The target is a Mov34/MPN/PAD-1 family protein from Bacillota.

Target sequence: MSGVYKLDAHLYRQMLKQCEKEAPAEACGLLGGADDLSGTRIFPLENLDACAESYKMDPKAVLSVMKTLDENDMELNAIYHSHPATPSRPSKVDIAQAYMQVVYLILSLAGDEPVLKGFYIDEGEVTEVPVEIVEKAGEADVK

Starting nanobody, numbered sequentially along the chain: QVQLQESGGGLVQAGGSLRLSCAASGNTRGIFVMGWYRQAPGKEREFVAAIIVTGSANYADSVKGRFTISRDNAKNTVYLQMNSLKPEDTAVYYCASNSSTYWGQGTQVTVSS

In silico complex, binder last:
Amino acid sequence: MSGVYKLDAHLYRQMLKQCEKEAPAEACGLLGGADDLSGTRIFPLENLDACAESYKMDPKAVLSVMKTLDENDMELNAIYHSHPATPSRPSKVDIAQAYMQVVYLILSLAGDEPVLKGFYIDEGEVTEVPVEIVEKAGEADVK
Amino acid sequence: QVQLQESGGGLVQAGGSLRLSCAASGNTRGIFVMGWYRQAPGKEREFVAAIIVTGSANYADSVKGRFTISRDNAKNTVYLQMNSLKPEDTAVYYCASNSSTYWGQGTQVTVSS
């Protein structure tokens, strides 16, 4: 799997707002789109762990998200969570829980500015996926 | 495409136990979440339990403490251990994967009083 994960800028702003609001707990959610590398639909989810070092999604909410993606001819293509106090690198727990062949996005709030990075994580091997925040004409400012 | 096969239903007396299985085949690498629904005669289908690939589980309030969902990743199989069964648990039980509404015939669970 190669290429650049492209995330619509208004979705990035929604993700950032969620992650800042939920700090110091980790925030999490799901992203989907028409292909493996285009994030055009976001689904923020509650972190059931409610702590700074891990996240846990409600399976019932995940079922609902997956149904919504399928109904719109979209695929799950990224799973995201935040690191409120650590860099945008997968932790040992993140690696152990990375079962899906999707992009794992990590948004760090540890520094002066947010840092979003993406990764493929396959059988413990971590490969960085470049992430590009994309603006579409008229989309970001319409609402 | 993912195919799901439910098994393990049957007739049991109240207070008894059953273990349901749902085996997934085909392109199972895309399975993020699996779960169980049930439908009793004359009632709407209702959620019972679900489990994410990472092991996180959720249960309907009516079954919490009595039912346990688990998964065997090597076999792509999800189990529903049903203990302390009650007559109101009588239903056809259906397995689901991700957004799939596919179910075969389901597996009948009948709890006699």

Every structure and every effect on binding described here comes from computation, not from measurement.

Binder Ala50, in CDR2, rests against target Pro59. In your view, is p.Ala50Lys a gain or a loss for predicted binding?

Seemingly a large loss, leaving no reliable pose. A long, charged lysine probably cannot fit where a methyl group meets the proline ring. The starting design remains the incumbent, the best so far.

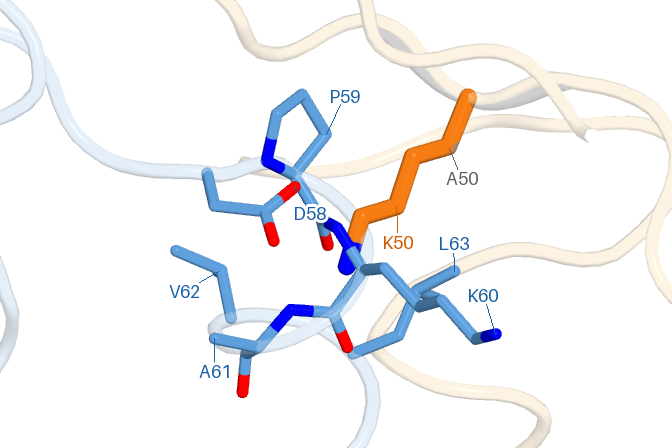
The p.Ala50Lys variant is laid onto the earlier pose near target Pro59 and Leu63, with the old side chain gray, the new orange and target residues blue. The close-ups each come from a single predicted structure, whose polar contacts are dashed; the description keeps to bonds found in a majority of the models.

Binder Val33, in CDR1, touches Pro59, Val62 and Leu63 on a target helix. Does p.Val33Trp make the modelled binder stick better?

No, predicted binding is far worse, and its placement becomes uncertain. Tryptophan is hydrophobic too, but likely too bulky here.

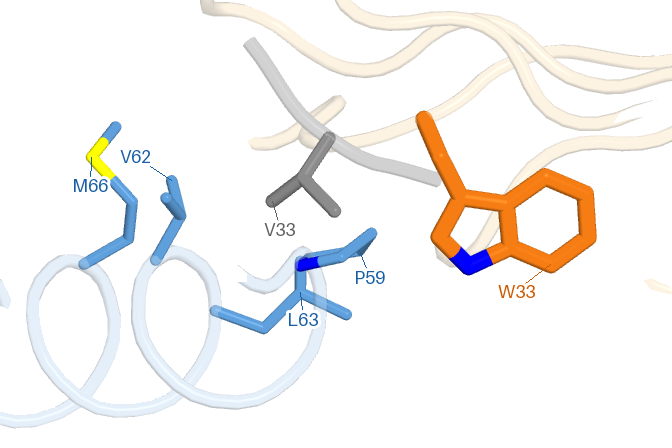
The p.Val33Trp substitution faces target Pro59, Val62, Leu63 and Met66.

Binder Thr54, in CDR2, lies against target Gln97. Is p.Thr54Ile expected to enhance or reduce affinity?

It is expected to reduce it. Isoleucine only grazes target Tyr99, although binder Trp103 gains contact with target Lys67. The small, polar threonine may better suit the neighbouring glutamine.

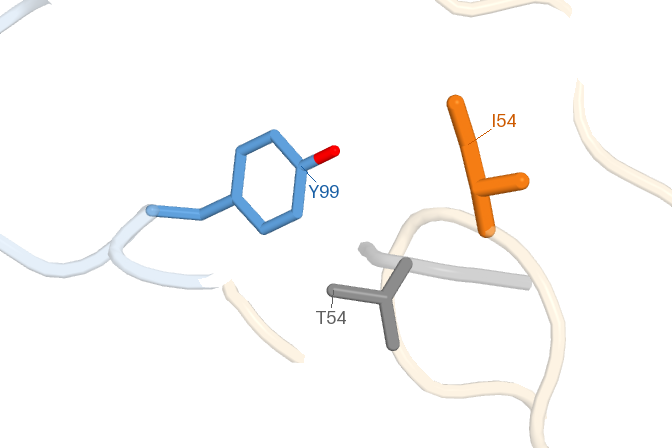
The p.Thr54Ile site appears beside target Tyr99, with the old binder laid onto the new pose.

Binder Ser99, in CDR3, touches target Met66, Lys67 and Asp70 and hydrogen-bonds to the Met66 backbone. Would you expect p.Ser99Thr to loosen the binder's hold?

Yes, the predicted hold loosens. Threonine keeps a hydroxyl but makes no lasting contact, perhaps because its extra methyl group hinders a close approach to the helix.

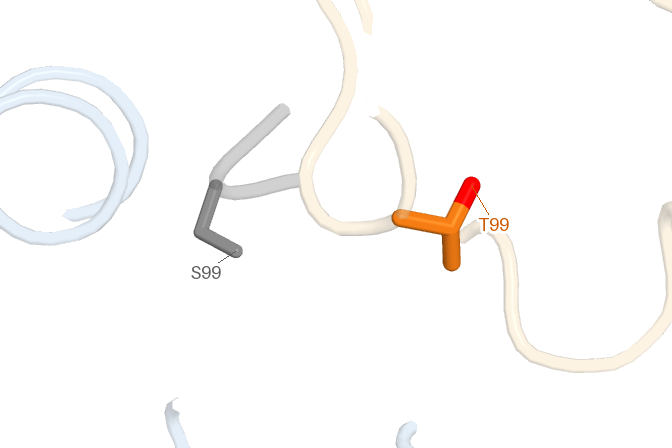
The p.Ser99Thr site is shown with the old binder laid onto the new pose and no target residue near enough to draw.

Binder Val33 meets target Pro59, Val62 and Leu63, while binder Ser56, in CDR2, touches target Lys56 and hydrogen-bonds to the backbone of target Met57. Does p.Val33Ile/p.Ser56Thr gain or lose predicted affinity?

It gains, and becomes the incumbent. Ile33 keeps the same partners, Thr56 touches target Lys56 and Pro59 without the hydrogen bond, and binder Phe47 reaches target Leu63. Slightly larger side chains may fill the interface better, though neither substitution can be credited alone.

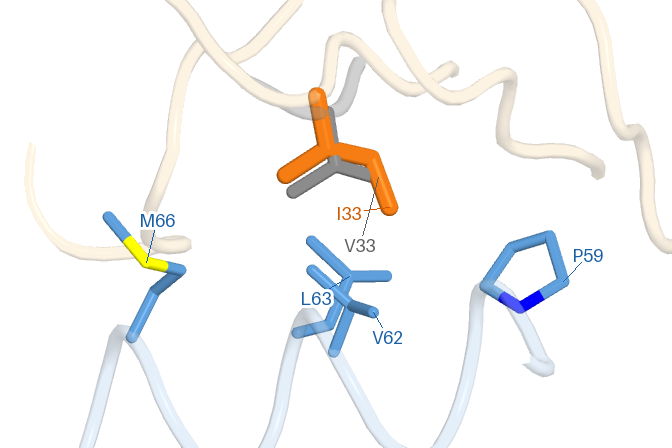
The p.Val33Ile substitution is shown with target Pro59, Val62, Leu63 and Met66.

In this incumbent, binder Thr101 in CDR3 hydrogen-bonds to target Asp70. Would you call p.Thr101Arg a gain or a loss for predicted binding?

Seemingly a wash, so Thr101 stays. Arginine forms salt bridges with target Asp70 and Glu75 and hydrogen-bonds to the backbone of target Met74. Binder Arg29 gains a backbone hydrogen bond with target Gln101, while binder Phe47 loses target Lys60. The cost of desolvating and ordering a flexible arginine may cancel its new attractions.

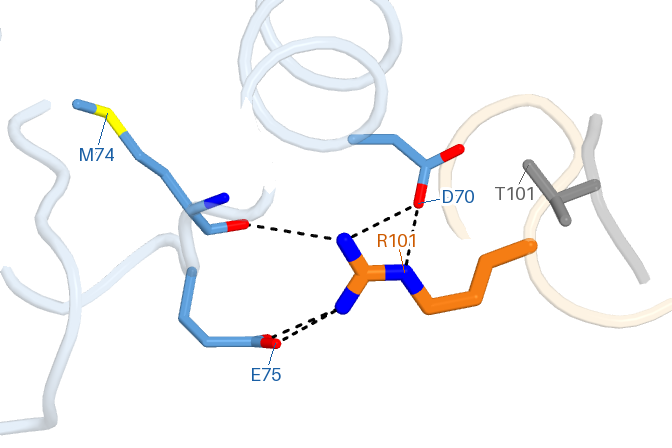
The p.Thr101Arg site appears with target Asp70, Met74 and Glu75, the old binder laid onto the new pose.

Binder Phe32, in CDR1, sits among the target's hydrophobic Leu30, Val62, Leu76, Ile79 and Met100. Does p.Phe32Leu make the binder stick better?

Yes, predicted binding improves, and the substitution is carried forward. Leucine keeps these partners except Ile79. Binder Arg29 gains the backbone bond with target Gln101, and binder Phe47 leaves target Lys60. Those shifts also accompanied the previous design, so an easier fit of leucine in the pocket seems the likelier explanation.

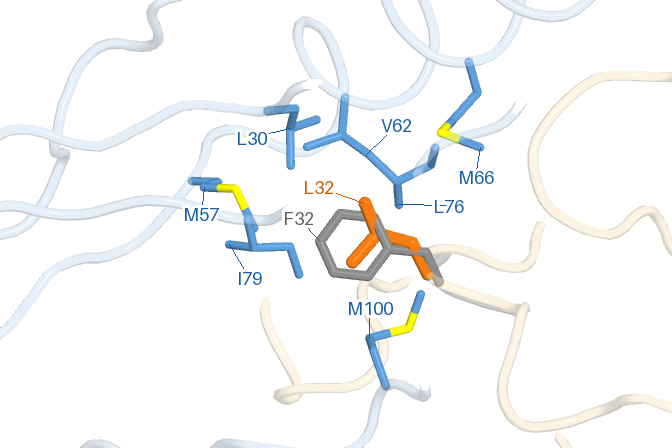
The p.Phe32Leu substitution sits among target Leu30, Val62, Leu76, Ile79 and Met100.

Binder Leu32 now occupies that pocket, and binder Thr56 touches target Lys56 and Pro59. Is p.Leu32Arg/p.Thr56Ser expected to enhance or reduce affinity?

It is expected to reduce it sharply, and no dependable pose emerges. Burying a charge among hydrophobic residues is the likelier problem, since the starting design tolerates Ser56, but the pair is not separated here.

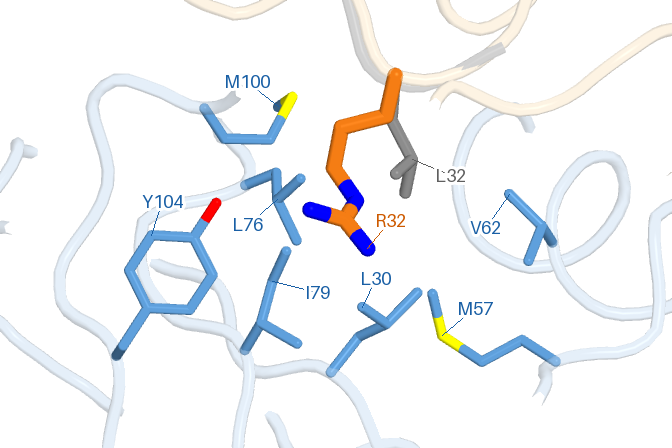
The p.Leu32Arg substitution is laid onto the earlier pose among target Leu30, Val62, Leu76 and Met100.

Binder Ile52, in CDR2, covers target Met57, Pro59 and Val62, and binder Asn98, in CDR3, meets target Met66. Would you expect p.Ile52Gly/p.Asn98Lys to loosen the hold?

Yes, the modelled hold loosens greatly, with no settled placement. Glycine removes a hydrophobic side chain and lysine brings charge toward a methionine; either could be responsible.

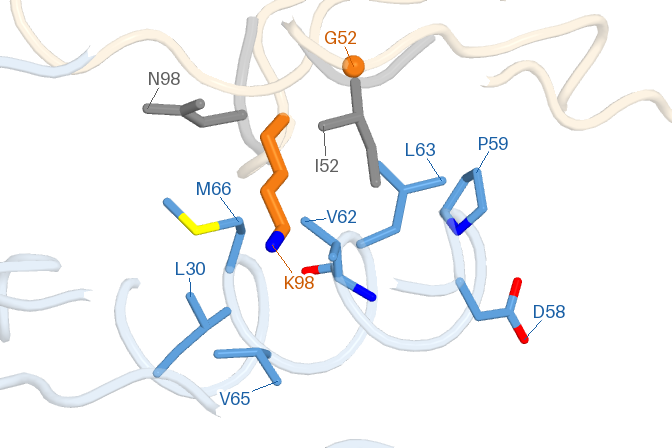
The p.Ile52Gly/p.Asn98Lys variant is laid onto the earlier pose near target Pro59, Val62 and Met66.

Binder Arg29, in CDR1, forms a salt bridge with target Asp122, hydrogen-bonds to the backbones of target Tyr99 and Gln101, and leans on Gln101. Does p.Arg29Ser gain or lose affinity?

It loses predicted affinity. Serine retains the Gln101 contacts, including the bond between backbones, but not those with Asp122 and Tyr99. Arginine's reach and charge therefore seem to matter.

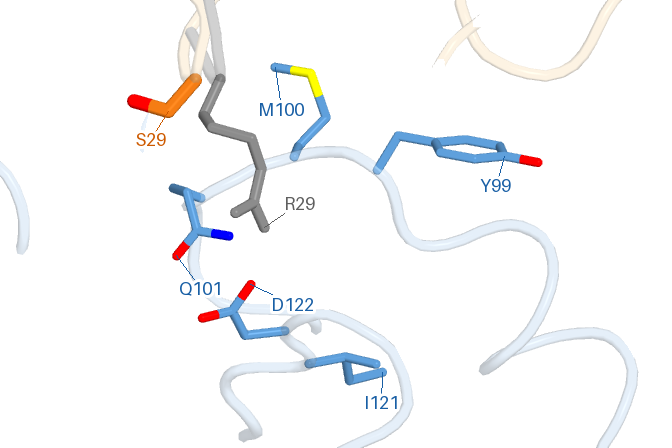
The p.Arg29Ser substitution is shown near target Tyr99, Gln101 and Asp122.

Binder Gly30, in CDR1, only brushes target Met100, while binder Ser99 rests on target Met66 and Asp70. Is p.Gly30Arg/p.Ser99Gly a gain or a loss for predicted binding, in your view?

Seemingly a gain, and both substitutions enter the incumbent. Arg30 forms a salt bridge with target Asp36, hydrogen-bonds to the backbones of target Leu76 and Gln101, and lies along Gln101. Gly99 just skims target Leu63. The arginine's polar network plausibly helps, but glycine may also relax CDR3, and their contributions are not isolated.

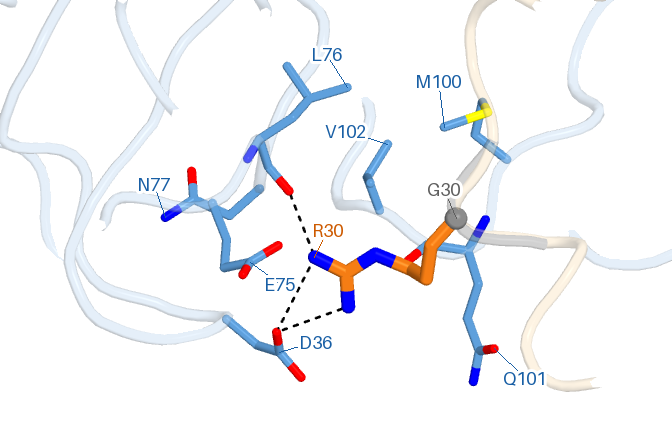
The p.Gly30Arg substitution appears with target Asp36, Leu76 and Gln101.

Binder Ala50 now grazes target Leu63, and binder Val53, in CDR2, contacts target Tyr99 and Met100. Does p.Ala50Arg/p.Val53Leu make the binder stick better?

No, predicted binding is far worse, with no trustworthy pose. Arginine echoes the earlier lysine at position 50, suggesting little room for a long, charged residue, although leucine may contribute.

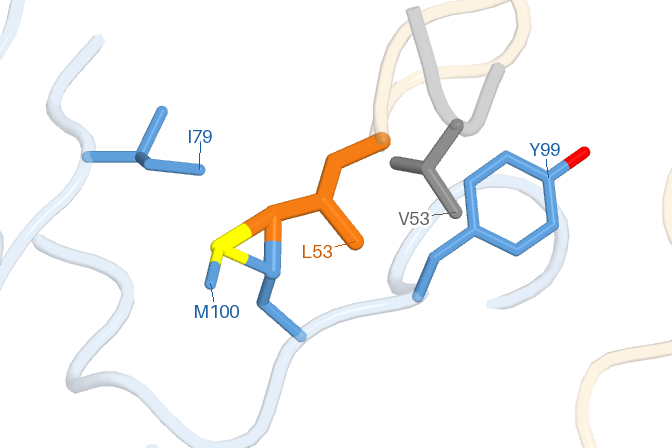
The p.Val53Leu substitution is shown beside target Ile79, Tyr99 and Met100.

Binder Ile33 touches target Pro59, Val62 and Leu63, and binder Val53 touches target Tyr99 and Met100. Is p.Ile33Leu/p.Val53Pro expected to enhance or reduce affinity?

A large reduction is expected. Leu33 keeps the helix contacts, but Pro53 loses Met100 and binder Thr54 loses Tyr99. New contacts from binder Arg29 and Asn76 to target Tyr99, and from binder Arg30 to target Val102, do not compensate. Proline may distort CDR2, though leucine's different branching could also matter.

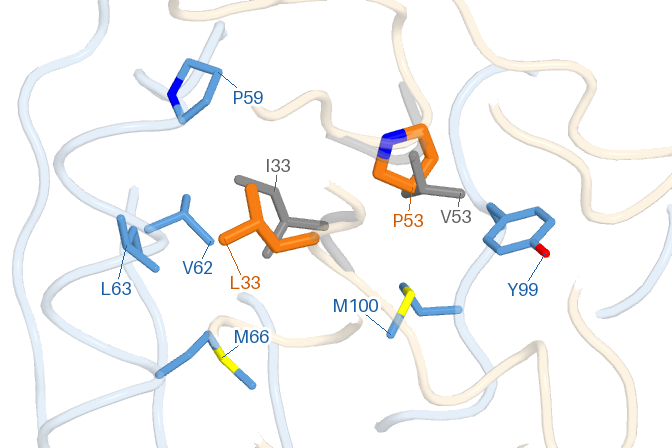
The p.Ile33Leu/p.Val53Pro sites appear with target Pro59, Val62, Leu63, Tyr99 and Met100.

Binder Arg29 bonds with target Tyr99, Gln101 and Asp122, while binder Ala50 lightly meets target Leu63. Would you expect p.Arg29Val/p.Ala50Tyr to loosen the hold?

Yes, the predicted hold is far weaker, and the pose is unresolved. Valine cannot form the salt bridge, and tyrosine probably crowds the helix. Every design with a large residue at position 50 has fared badly, charged or not.

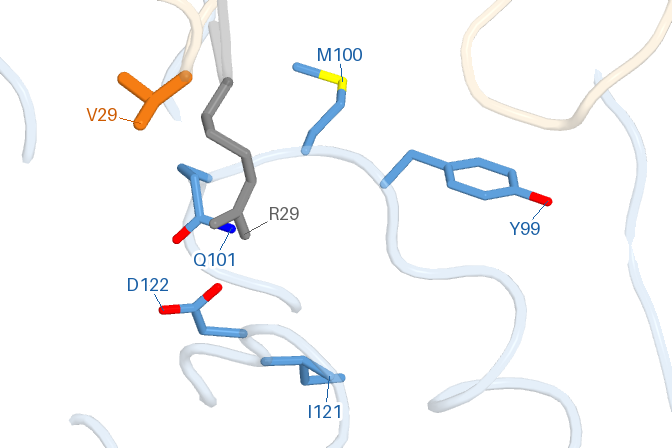
The p.Arg29Val substitution is shown near target Tyr99, Gln101 and Asp122.

Binder Ile31, in CDR1, has only a glancing contact with target Met100, while binder Val53 rests on target Tyr99 and Met100. Does p.Ile31Val/p.Val53Pro gain or lose affinity?

It loses a great deal of predicted affinity and cannot be placed reliably. Another poor result with Pro53 casts suspicion on its rigid backbone, although it is never tested alone.

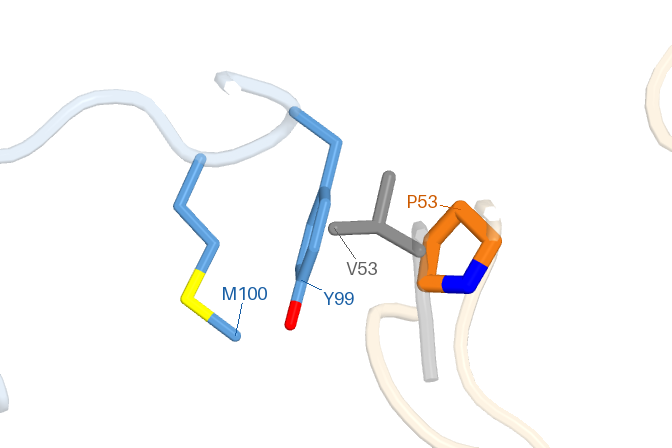
The p.Val53Pro substitution lies beside target Tyr99 and Met100.

Binder Asn27, in CDR1, has no consistent target partner, whereas binder Ile52 covers target Met57, Pro59 and Val62. Would you judge p.Asn27Phe/p.Ile52Tyr a gain or a loss for predicted binding?

Seemingly a large loss, without a credible pose. Tyrosine may be too large for the isoleucine's site, though an effect of phenylalanine on CDR1 cannot be excluded.

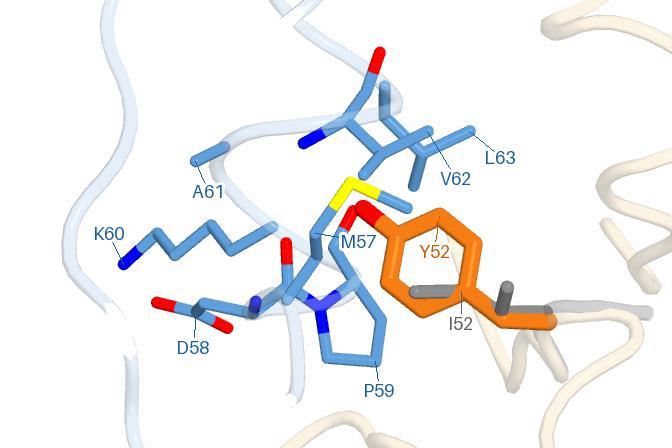
The p.Ile52Tyr substitution is laid onto the earlier pose near target Met57, Pro59 and Val62.

Binder Ala57, in CDR2, just reaches target Pro59. Does p.Ala57Pro make the binder stick better?

No, predicted binding stays roughly where it was, and the incumbent stands. Proline makes the same faint contact, and binder Asn58 picks up target Lys60. This peripheral position seems to tolerate proline without benefiting from it.

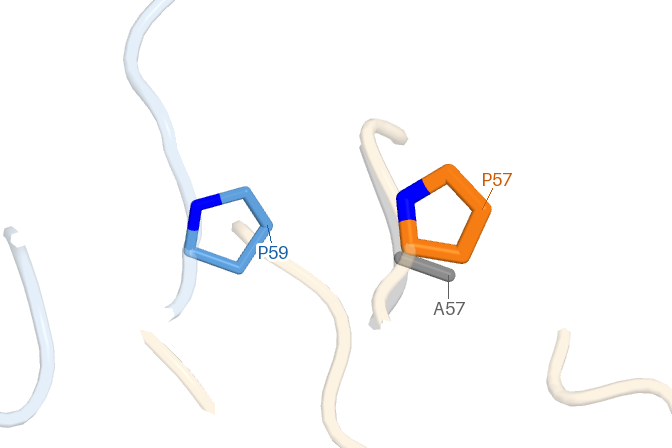
The p.Ala57Pro substitution is shown next to target Pro59.

Binder Ile52 lies against target Met57, Pro59 and Val62, and binder Asn98 against target Met66. Is p.Ile52Asn/p.Asn98Ile expected to enhance or reduce affinity?

It is expected to reduce it greatly, leaving the placement uncertain. Polar asparagine probably suits the hydrophobic patch poorly, and a branched isoleucine may not fit at position 98.

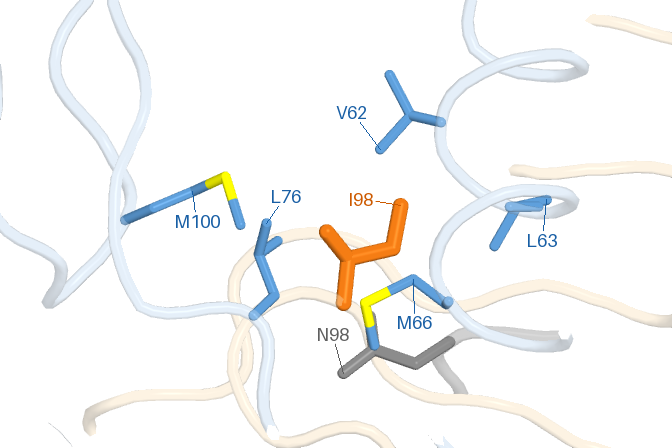
The p.Asn98Ile substitution appears with target Val62, Leu63, Met66 and Leu76.

The best design overall is p.Gly30Arg/p.Phe32Leu/p.Val33Ile/p.Ser56Thr/p.Ser99Gly. It is predicted to bind far better than the start, with a confidently modelled interface.

Final sequence: QVQLQESGGGLVQAGGSLRLSCAASGNTRRILIMGWYRQAPGKEREFVAAIIVTGTANYADSVKGRFTISRDNAKNTVYLQMNSLKPEDTAVYYCASNGSTYWGQGTQVTVSS

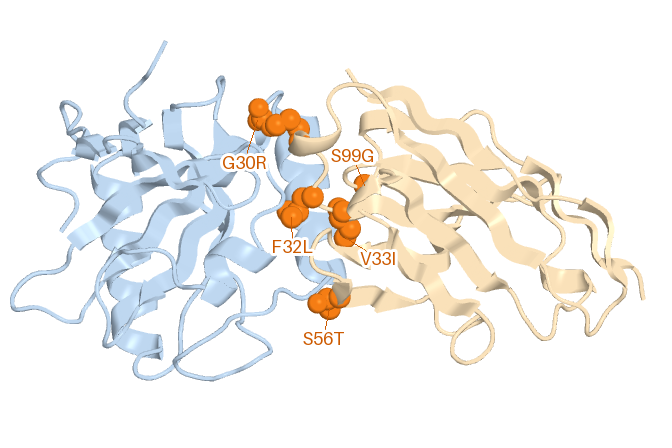
The final complex shows the target in pale blue and the binder in pale orange, with side chains that differ from the start as orange spheres.

For this target, the predictions favor a hydrophobic centre of medium-sized aliphatic side chains. Binder Leu32 fits among target Leu30, Val62, Leu76 and Met100, while binder Ile33 and Ile52 cover the helix around target Pro59 and Val62. Binder Val53 meets target Tyr99 and Met100.

Around that centre, they favor arginines at binder positions 29 and 30, which reach target Asp122 and Asp36 respectively and also bond to the target backbone. The preferred design keeps compact residues at binder Ala50, Thr54, Thr56, Asn98 and Gly99. Support is most direct for Arg29, Leu32, Ala50 and Thr54, where single substitutions provide the comparison; the rest depends largely on paired changes.

The predictions argue against large residues at binder position 50, tryptophan at 33, isoleucine at 54, threonine at 99 and shortening Arg29. Paired substitutions also caution against charge at 32, proline at 53 and replacing Ile52 with a tiny, polar or aromatic residue. Extra salt bridges, as at position 101, do not by themselves ensure better predicted binding.